# Design review: an antibody Fv against a Streptococcus suis regulatory protein

Target, a regulatory protein from Streptococcus suis (possibly a single domain): MNHLIVREHNSLFKIMFQDIFYISTDQENPRILNIITSDHVYRKYGSLKDIEIEAFLTFTRCHRKFLVNLEKVLSIDKQNRKLIFKNKNIRSIECSRRNFKKVEQIWDSI

Starting Fv: VH: QVQLVESGPGRVKPSQTLSLTCTVSGDSIDDEDTWWNWIRQPAGKELEWIGRIDDEEDTSYNPSLKSRVTISVDRSKNEFSLTLNSVTAADTAVYFCGRSSSEGHIQYWGQGTLVTVSS VL: AIQMTQSPSTLSASVGDRVTITCRASQDIYKALAWYQQKPGKAPKLLIYDANKLQSGVPTRFSGSGSGTEFTLTISSLQPDDFASYYCQQDFSGYTFGRGTKVEIK

Co-folded model of the target and the binder:
């Protein structure tokens, strides 16, 4: 599978994994996922754990709250453990201490 | 097997601070994807969630209690704690600690400890 | 906050009866709902999570259904150990519990 299906109002959207920068849990509603693309943030009921399993070739867990497409990452700030995206309009995200070494290794090899 | 045990005073005077500790065994307080919760139940009444803390020390509190509540961790003792300021008789309840995953439901509960607020 | 309206508040039943308890959420919570059993002087025990998933070690006579705003706990054949109070709980935004349903011997 190479996409997510998201329902907004009466419409279904097919969001290709390759167009997603990262997926986060919503701070107020942790059962809701924010799916960040270059032009829109989609919202979907689900869990990061389920997407991580389904889409393990595309997304890497970098934080309890984040799954990231490392192909979209331009640079890594080692001091602050931040991932900076190739698109400057996409907010950088933090990587947890526990995940940082794994994230660096994967990012370096792709 | 995960076990949680509440400890603290059984009685607190009005306007004082209630402090409770939950001791965790069979699991680490630093586990990823885990929330550590406080819940209370006044006699004959519904359960009320007080708040939670995670392994990054991020907290979330019930808005009705947020101004009086602090939850913290002591990693060296594998414990987390509740502080509730300025208590009144309305704070008399059985207090439970609980472990939940980041997906929300509480799988493991402590036995509960009764706290009575009285002069 | 998300309000949970649980009914009935009290239910009288006999061993072997089919028991149904209903919980309504004030807004769409998808399947973010759990059911707990509580006996006097004890902590709640998780029965059902994600609306319809049975917790490990819970007898199969317990089942859950529903999504959105309406949810049901069913005990297919009531046993003596099942006389207790039952609470629903949403975990979509914070935690809110229903007021409970006391299942009493008829």
């Amino acid at each position: 599978m190479n996409h997510l299906i998201v329902r907004e109002h009466n419409s279904l959207f097919k969001i290709m994994f390759q167009d997603i920068f990262y997926i986060s849990t919503d701070q107020e509603n942790p059962r809701i996922l924010n799916i960040i693309t270059s032009d829109h943030v989609y919202r979907k009921y689900g869990s990061l754990k389920d997407i991580e399993i389904e889409a393990f070739l595309t997304f890497t867990r970098c934080h309890r709250k984040f799954l990231v497409n490392l192909e979209k990452v331009l640079s890594i700030d080692k001091q602050n453990r931040k991932l900076i995206f190739k698109n400057k309009n996409i907010r950088s995200i933090e990587c947890s201490r526990r995940n940082f070494k794994k994230v660096e290794q994967i990012w370096d090899s792709i | 097997q995960v076990q949680l045990v509440e400890s603290g005073p059984g009685r607190v005077k009005p306007s004082q601070t209630l402090s409770l500790t939950c001791t965790v065994s069979g699991d680490s307080i630093d586990d990823e994807d885990t929330w550590w919760n406080w819940i209370r139940q006044p006699a004959g009444k519904e359960l009320e969630w007080i708040g939670r803390i995670d392994d990054e020390e991020d907290t979330s509190y019930n808005p009705s209690l947020k101004s009086r509540v602090t939850i913290s961790v002591d990693r060296s003792k594998n414990e987390f704690s509740l502080t509730l300021n300025s208590v009144t008789a309305a704070d008399t309840a059985v207090y439970f600690c609980g472990r939940s995953s980041s997906e929300g439901h509480i799988q493991y509960w402590g036995q509960g400890t009764l706290v009575t607020v009285s002069s | 906050a998300i309000q949970m309206t649980q009914s009935p508040s009290t239910l009288s039943a006999s061993v072997g009866d089919r028991v149904t308890i209903t919980c309504r959420a004030s807004q769409d919570i998808y399947k973010a709902l759990a059911w707990y059993q509580q006996k006097p002087g004890k902590a709640p025990k998780l029965l059902i999570y994600d609306a319809n998933k049975l917790q490990s070690g819970v007898p199969t006579r317990f089942s859950g259904s529903g999504s959105g705003t309406e949810f049901t706990l069913t005990i297919s054949s009531l046993q003596p150990d099942d006389f207790a109070s039952y609470y629903c709980q949403q975990d979509f935004s914070g935690y809110t519990f229903g007021r409970g349903t006391k299942v009493e011997i008829k």

The site is largely basic. The target presents Arg31, Arg64 and Lys65 on loops, Ile32, Tyr45 and Arg61 on strands, and Arg98 and Asn99 on a helix. Acidic heavy-chain residues face Arg61, Arg64, Lys65 and Arg98, while the light chain meets Arg31, Ile32 and Tyr45.

Nothing was measured in a lab: every structure and every effect is a computed prediction. Numbering is sequential along each chain, and each variant is compared with the parent sequence, the best design so far.

## 1. CDR-H3 and CDR-L1

Heavy Glu103Gly/light Tyr30Ile is predicted to be strongly affinity-reducing. In the parent sequence, Glu103 hydrogen-bonds to target Ser47 and, through backbone, to Arg31, while Tyr30 rests against target Ile32 and Tyr45. The variant has no reliable pose, and losing either the carboxylate or the ring could be responsible.

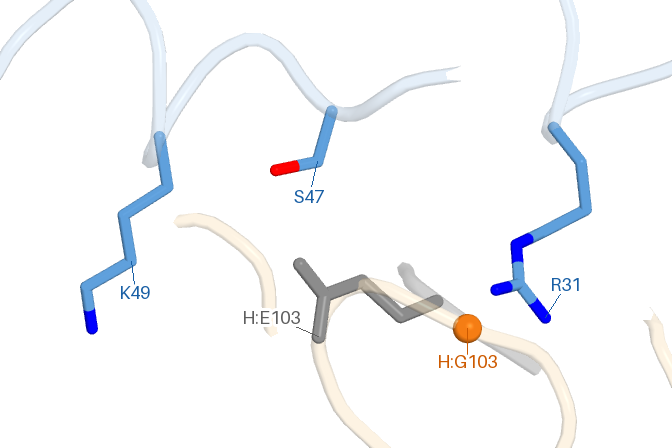
Heavy Glu103Gly, old side chain in gray and new in orange, with target Arg31, Ser47 and Lys49 in blue. Each close-up shows one of several predicted models, with close polar atoms joined by dashes; the discussion ignores those that don't recur across predictions.

## 2. CDR-L1 and CDR-L3

Light Ile29Thr/Ser93Ala seems, in the model, to bind far less strongly than the parent sequence. Ile29 only grazes target Tyr45, whereas Ser93 hydrogen-bonds to the backbone of target Glu28. Alanine has no hydroxyl, and threonine may support the loop less well, but the pose is too uncertain to tell which matters.

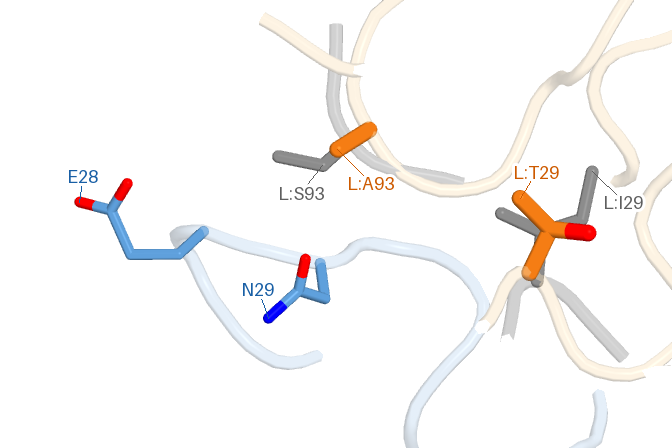
Light Ser93Ala and Ile29Thr, with target Glu28 and Asn29.

## 3. CDR-H3 and CDR-L3

Heavy Ser102Pro/light Ser93Thr is expected to hurt binding badly. Ser102 has no stable target contact, but proline could distort its loop. Threonine keeps a hydroxyl for target Glu28 while adding a potentially crowding branch. No dependable pose emerges to test either idea.

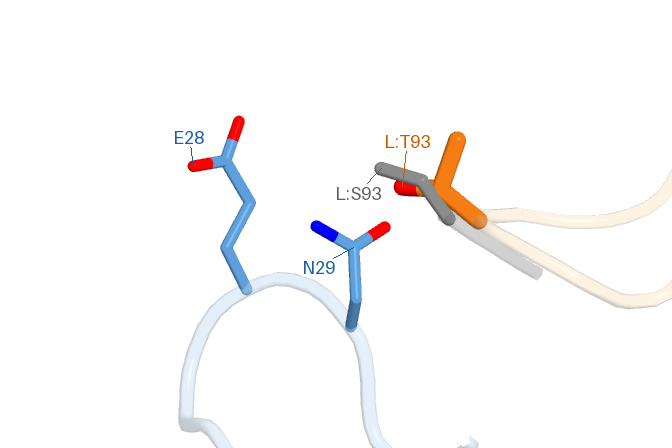
Light Ser93Thr, with target Glu28 and Asn29.

## 4. CDR-L1 and CDR-L3

Variant light Tyr30Arg/Asp91Ser is modelled as a severely compromised binder. It removes both the ring against target Ile32 and Tyr45 and the Asp91 salt bridge to target Arg31. Adding positive charge near a basic surface plausibly compounds those losses, though the new pose is unresolved.

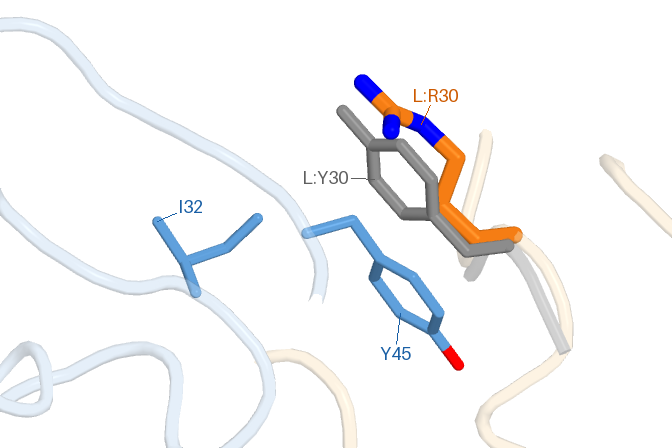
Light Tyr30Arg, with target Ile32 and Tyr45.

## 5. CDR-L1 and CDR-L3

For light Ile29Trp/Phe92Val, the prediction is a large loss of affinity. Phe92 lies against target Asn29, Arg31, Ile32 and Tyr45, a span valine is probably too short to cover. Tryptophan may also crowd CDR-L1. The variant cannot be placed with confidence.

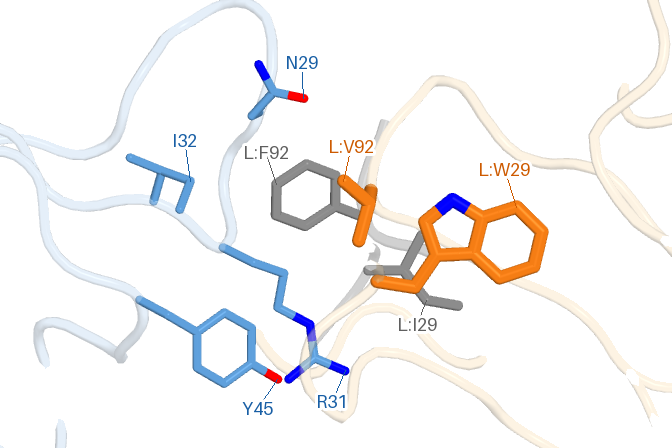
Light Phe92Val and Ile29Trp laid onto the parent sequence's pose, with target Asn29, Arg31, Ile32 and Tyr45.

## 6. CDR-H2 and CDR-H3

Heavy Asp54Asn/Ser102Arg appears to bind less strongly than the parent sequence in the prediction. Asp54 packs against target Arg64 and forms a salt bridge that neutral asparagine cannot. Arg102 could be repelled by this basic region, although no trustworthy pose shows it.

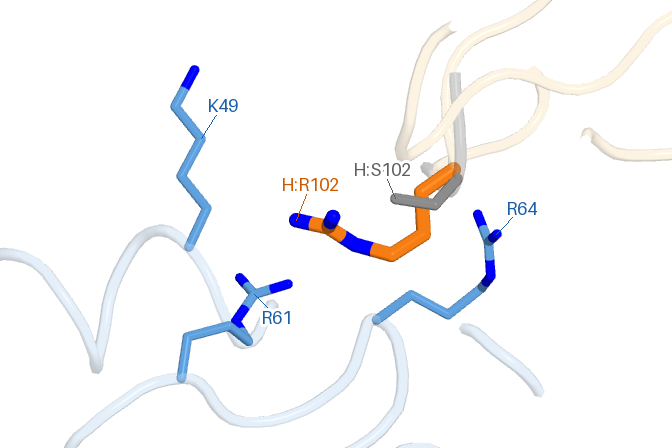
Heavy Ser102Arg, with target Lys49, Arg61 and Arg64.

## 7. CDR-H1 and CDR-L3

Heavy Glu32Thr/light Ser93Ile is predicted to hurt binding. Glu32 grips the target helix through packing and a salt bridge with Arg98 and a hydrogen bond to Asn99. Threonine lacks that reach and charge, and isoleucine lacks the hydroxyl for target Glu28. Where the variant sits is uncertain.

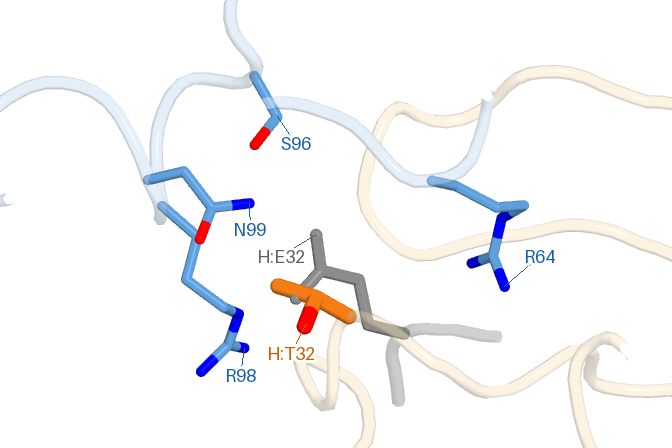
Heavy Glu32Thr, with target Arg64, Ser96, Arg98 and Asn99.

## 8. CDR-H3 and CDR-L3

Variant heavy Ser102Asn/light Gly94Tyr behaves as an improved binder in the model. Asn102 reaches target Arg64, which serine did not, while position 94 remains without a stable contact. Heavy Trp35 now packs against target Arg64 and heavy Glu103 against Arg31; heavy Asp54 loses its Arg64 packing and Glu103 its Ser47 hydrogen bond. A neutral amide may suit position 102 better than proline or arginine, but Tyr94 could contribute indirectly. Both changes enter the parent sequence.

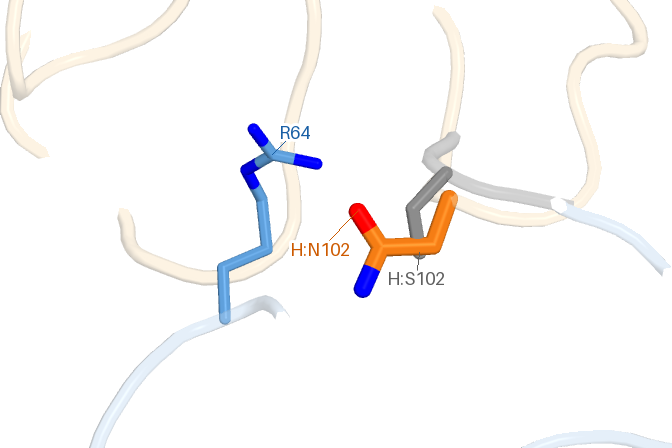
Heavy Ser102Asn, with target Arg64.

## 9. CDR-H1 and CDR-L1

The computed effect of heavy Trp35Glu/light Tyr30Met is a steep fall in affinity. Both aromatic rings go, Trp35 from target Arg64 and Tyr30 from target Ile32 and Tyr45, and no reliable pose remains. Flat packing surfaces may matter more here than extra negative charge.

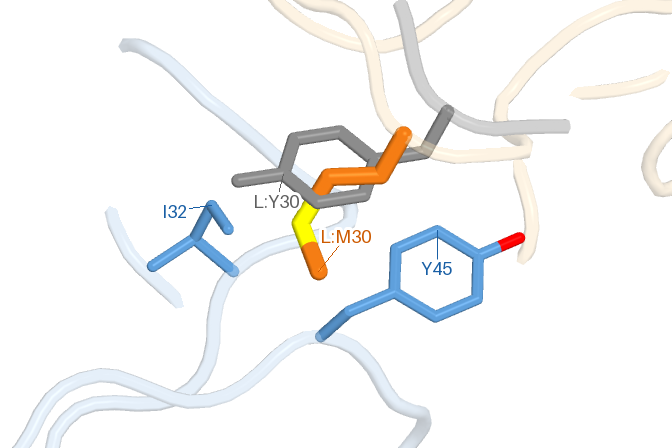
Light Tyr30Met, with target Ile32 and Tyr45.

## 10. CDR-L1 and CDR-L3

Light Lys31Glu/Tyr95Asp seems to bind more strongly than the parent sequence, as modelled. Position 31 only brushes target Tyr45 before and after, and position 95 makes no lasting contact, so local contacts offer no explanation. A more negative Fv may complement the basic site.

Elsewhere, heavy Thr34 gains a backbone hydrogen bond to target Arg64, and heavy Trp35 and Asp54 regain packing against target Pro30 and Arg64, respectively. Heavy Glu56 and Asp58 lose salt bridges to target Arg97 and Arg64, and heavy Asn102 loses its Arg64 packing. Both changes are carried forward.

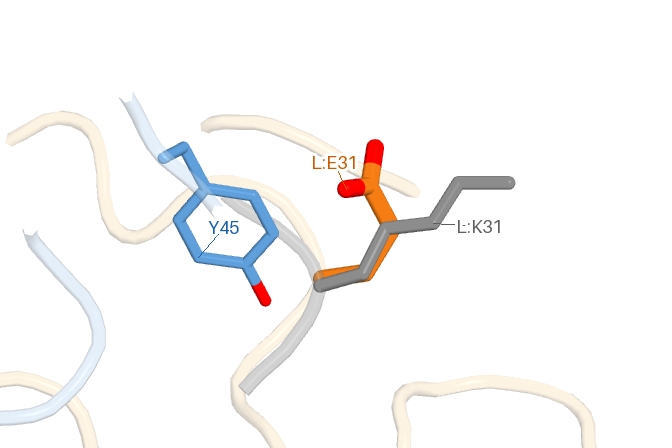
Light Lys31Glu, with target Tyr45.

## 11. CDR-H2 and CDR-L3

Heavy Asp54Tyr/light Phe92Leu is expected to hurt binding greatly. Tyr54 still packs against target Arg64 and makes a backbone hydrogen bond, but the salt bridge is gone. Leu92 retains only target Ile32 from the patch phenylalanine covered. Heavy Asp55 also loses its salt bridge to target Arg98, and light Ala32 its packing on Arg31. New contacts, heavy Asp58 with target Lys65 and light Tyr94 with Glu28, apparently do not compensate.

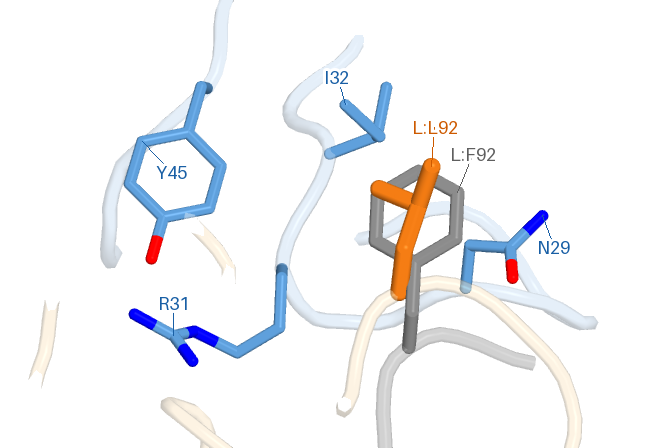
Light Phe92Leu, with target Asn29, Arg31, Ile32 and Tyr45.

## 12. CDR-H1 and CDR-H2

Variant heavy Asp31Asn/Asp55Asn is predicted to be an improved binder. Asn55 trades salt bridges with target Arg64 and Arg98 for a hydrogen bond to Arg64. Position 31, which grazed both arginines, now grazes only Arg64. A close like-charge approach between heavy Arg75 and target Arg97 also disappears. Neutralizing two aspartates may ease crowding among the acidic side chains, though the contacts do not establish this. Both changes are kept.

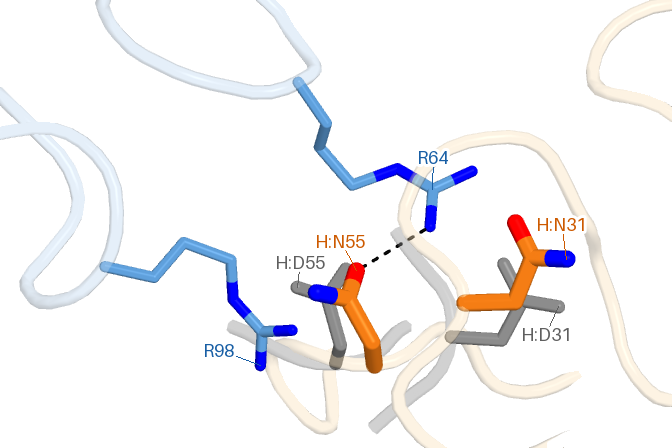
Heavy Asp55Asn and Asp31Asn, with target Arg64 and Arg98.

## 13. CDR-H2 and CDR-L2

Heavy Glu56Asp/light Asp50Thr is computed to be strongly affinity-reducing. Glu56 only skims target His63, Arg64 and Ser96, and aspartate keeps its charge. Asp50 forms a salt bridge with target Arg31, so its loss is the likelier cause, although the change is not isolated and the pose is unresolved.

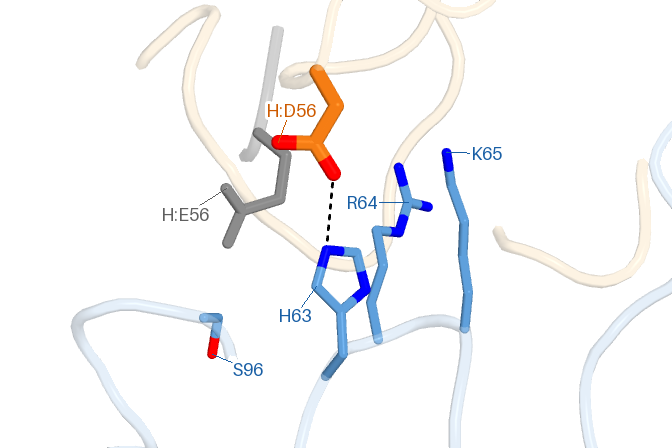
Heavy Glu56Asp, with target His63, Arg64, Lys65 and Ser96.

## 14. CDR-H1 and CDR-H3

Heavy Asp33Arg/Glu103Ile appears in the model to bind much less strongly than the parent sequence. Asp33 lightly touches target Arg61 and Arg64, where arginine would invite repulsion. Glu103 packs against target Arg31 and makes a backbone hydrogen bond to it, and isoleucine may disturb that fit. No dependable pose is found.

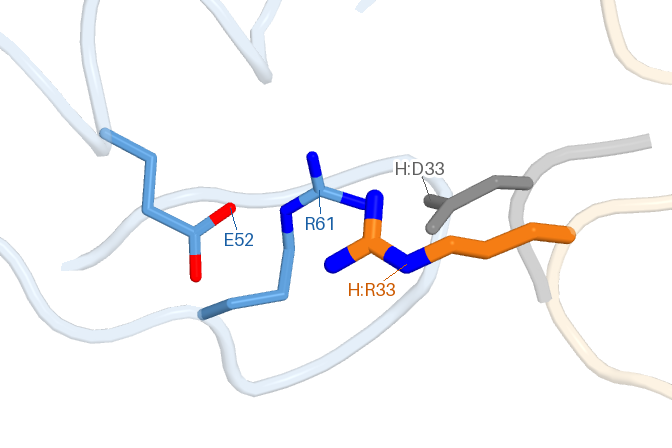
Heavy Asp33Arg, with target Glu52 and Arg61.

## 15. CDR-H2

Heavy Asp54Met/Asn55Lys is predicted to hurt binding severely. Met54 keeps the packing against target Arg64 without the salt bridge. Lys55 gives up the hydrogen bond to Arg64 and brings positive charge close to target Arg98. Heavy Glu32, Thr34 and Asn102 all lose hydrogen bonds to Arg64, which new packing and a salt bridge from heavy Asp58 seemingly cannot replace.

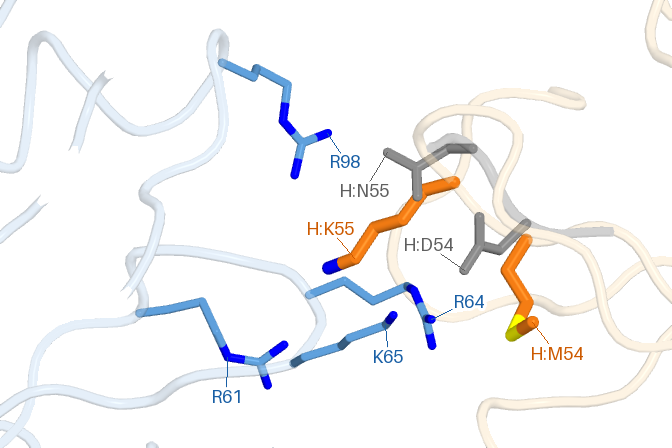
Heavy Asn55Lys and Asp54Met, with target Arg61, Arg64, Lys65 and Arg98.

## 16. CDR-H1 and CDR-L1

Variant heavy Thr34Gln/light Ala32Trp is modelled as a badly compromised binder. Thr34 makes a backbone hydrogen bond to target Arg64. Ala32 makes one to target Tyr45 and nestles against Arg31. Such close approaches may leave little room for larger side chains, but the variant's pose is too uncertain to confirm a clash.

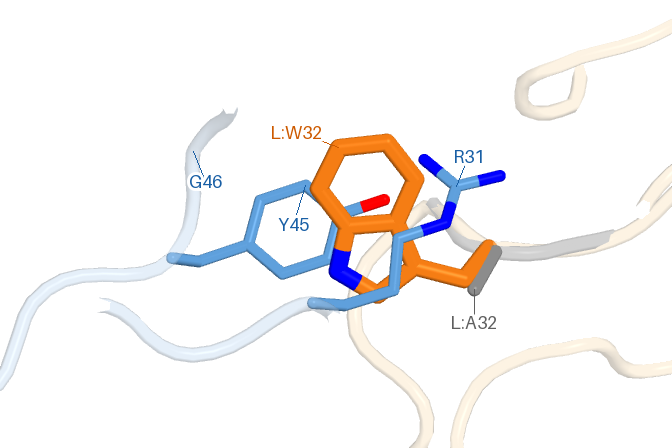
Light Ala32Trp laid onto the parent sequence's pose, with target Arg31, Tyr45 and Gly46.

## The resulting design

Variant 12 is the best overall, carrying heavy Asp31Asn/Asp55Asn/Ser102Asn and light Lys31Glu/Gly94Tyr/Tyr95Asp. It is predicted to bind far better than the starting Fv, with moderate confidence in the modelled interface.

Final Fv: VH: QVQLVESGPGRVKPSQTLSLTCTVSGDSIDNEDTWWNWIRQPAGKELEWIGRIDNEEDTSYNPSLKSRVTISVDRSKNEFSLTLNSVTAADTAVYFCGRSSNEGHIQYWGQGTLVTVSS VL: AIQMTQSPSTLSASVGDRVTITCRASQDIYEALAWYQQKPGKAPKLLIYDANKLQSGVPTRFSGSGSGTEFTLTISSLQPDDFASYYCQQDFSYDTFGRGTKVEIK

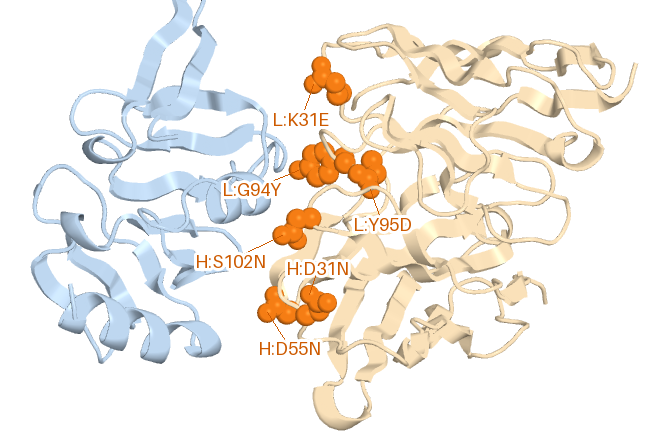
The whole final complex, target in pale blue and Fv in pale orange, with side chains that differ from the start as orange spheres.

## What this target wants

The predictions favor polar networks around two target arginines. Arg31 takes salt bridges from light Asp50 and Asp91, and a backbone hydrogen bond and packing from heavy Glu103. Arg64 takes a salt bridge from heavy Asp54, hydrogen bonds from the neutral heavy Asn55 and Asn102, and backbone hydrogen bonds from heavy Glu32 and Thr34. Heavy Asp30 and Glu32 engage target Arg98 and, for Glu32, Asn99, while heavy Asp58 pairs with target Lys65.

They also favor aromatic rings at light 92, across target Asn29, Arg31, Ile32 and Tyr45; at light 30, against Tyr45; and at heavy 35, against Pro30. Light 32 is probably best kept small, and light 93 as serine.

The models argue against adding arginine or lysine near the site, replacing those rings, or removing the charge at heavy 54, light 50 or light 91. Acidic residues are tolerated at light 31 and 95, yet neutral amides serve at heavy 31 and 55, so the placement of charge seems to matter more than its total. Every variant pairs two changes, so each single-position preference remains an inference.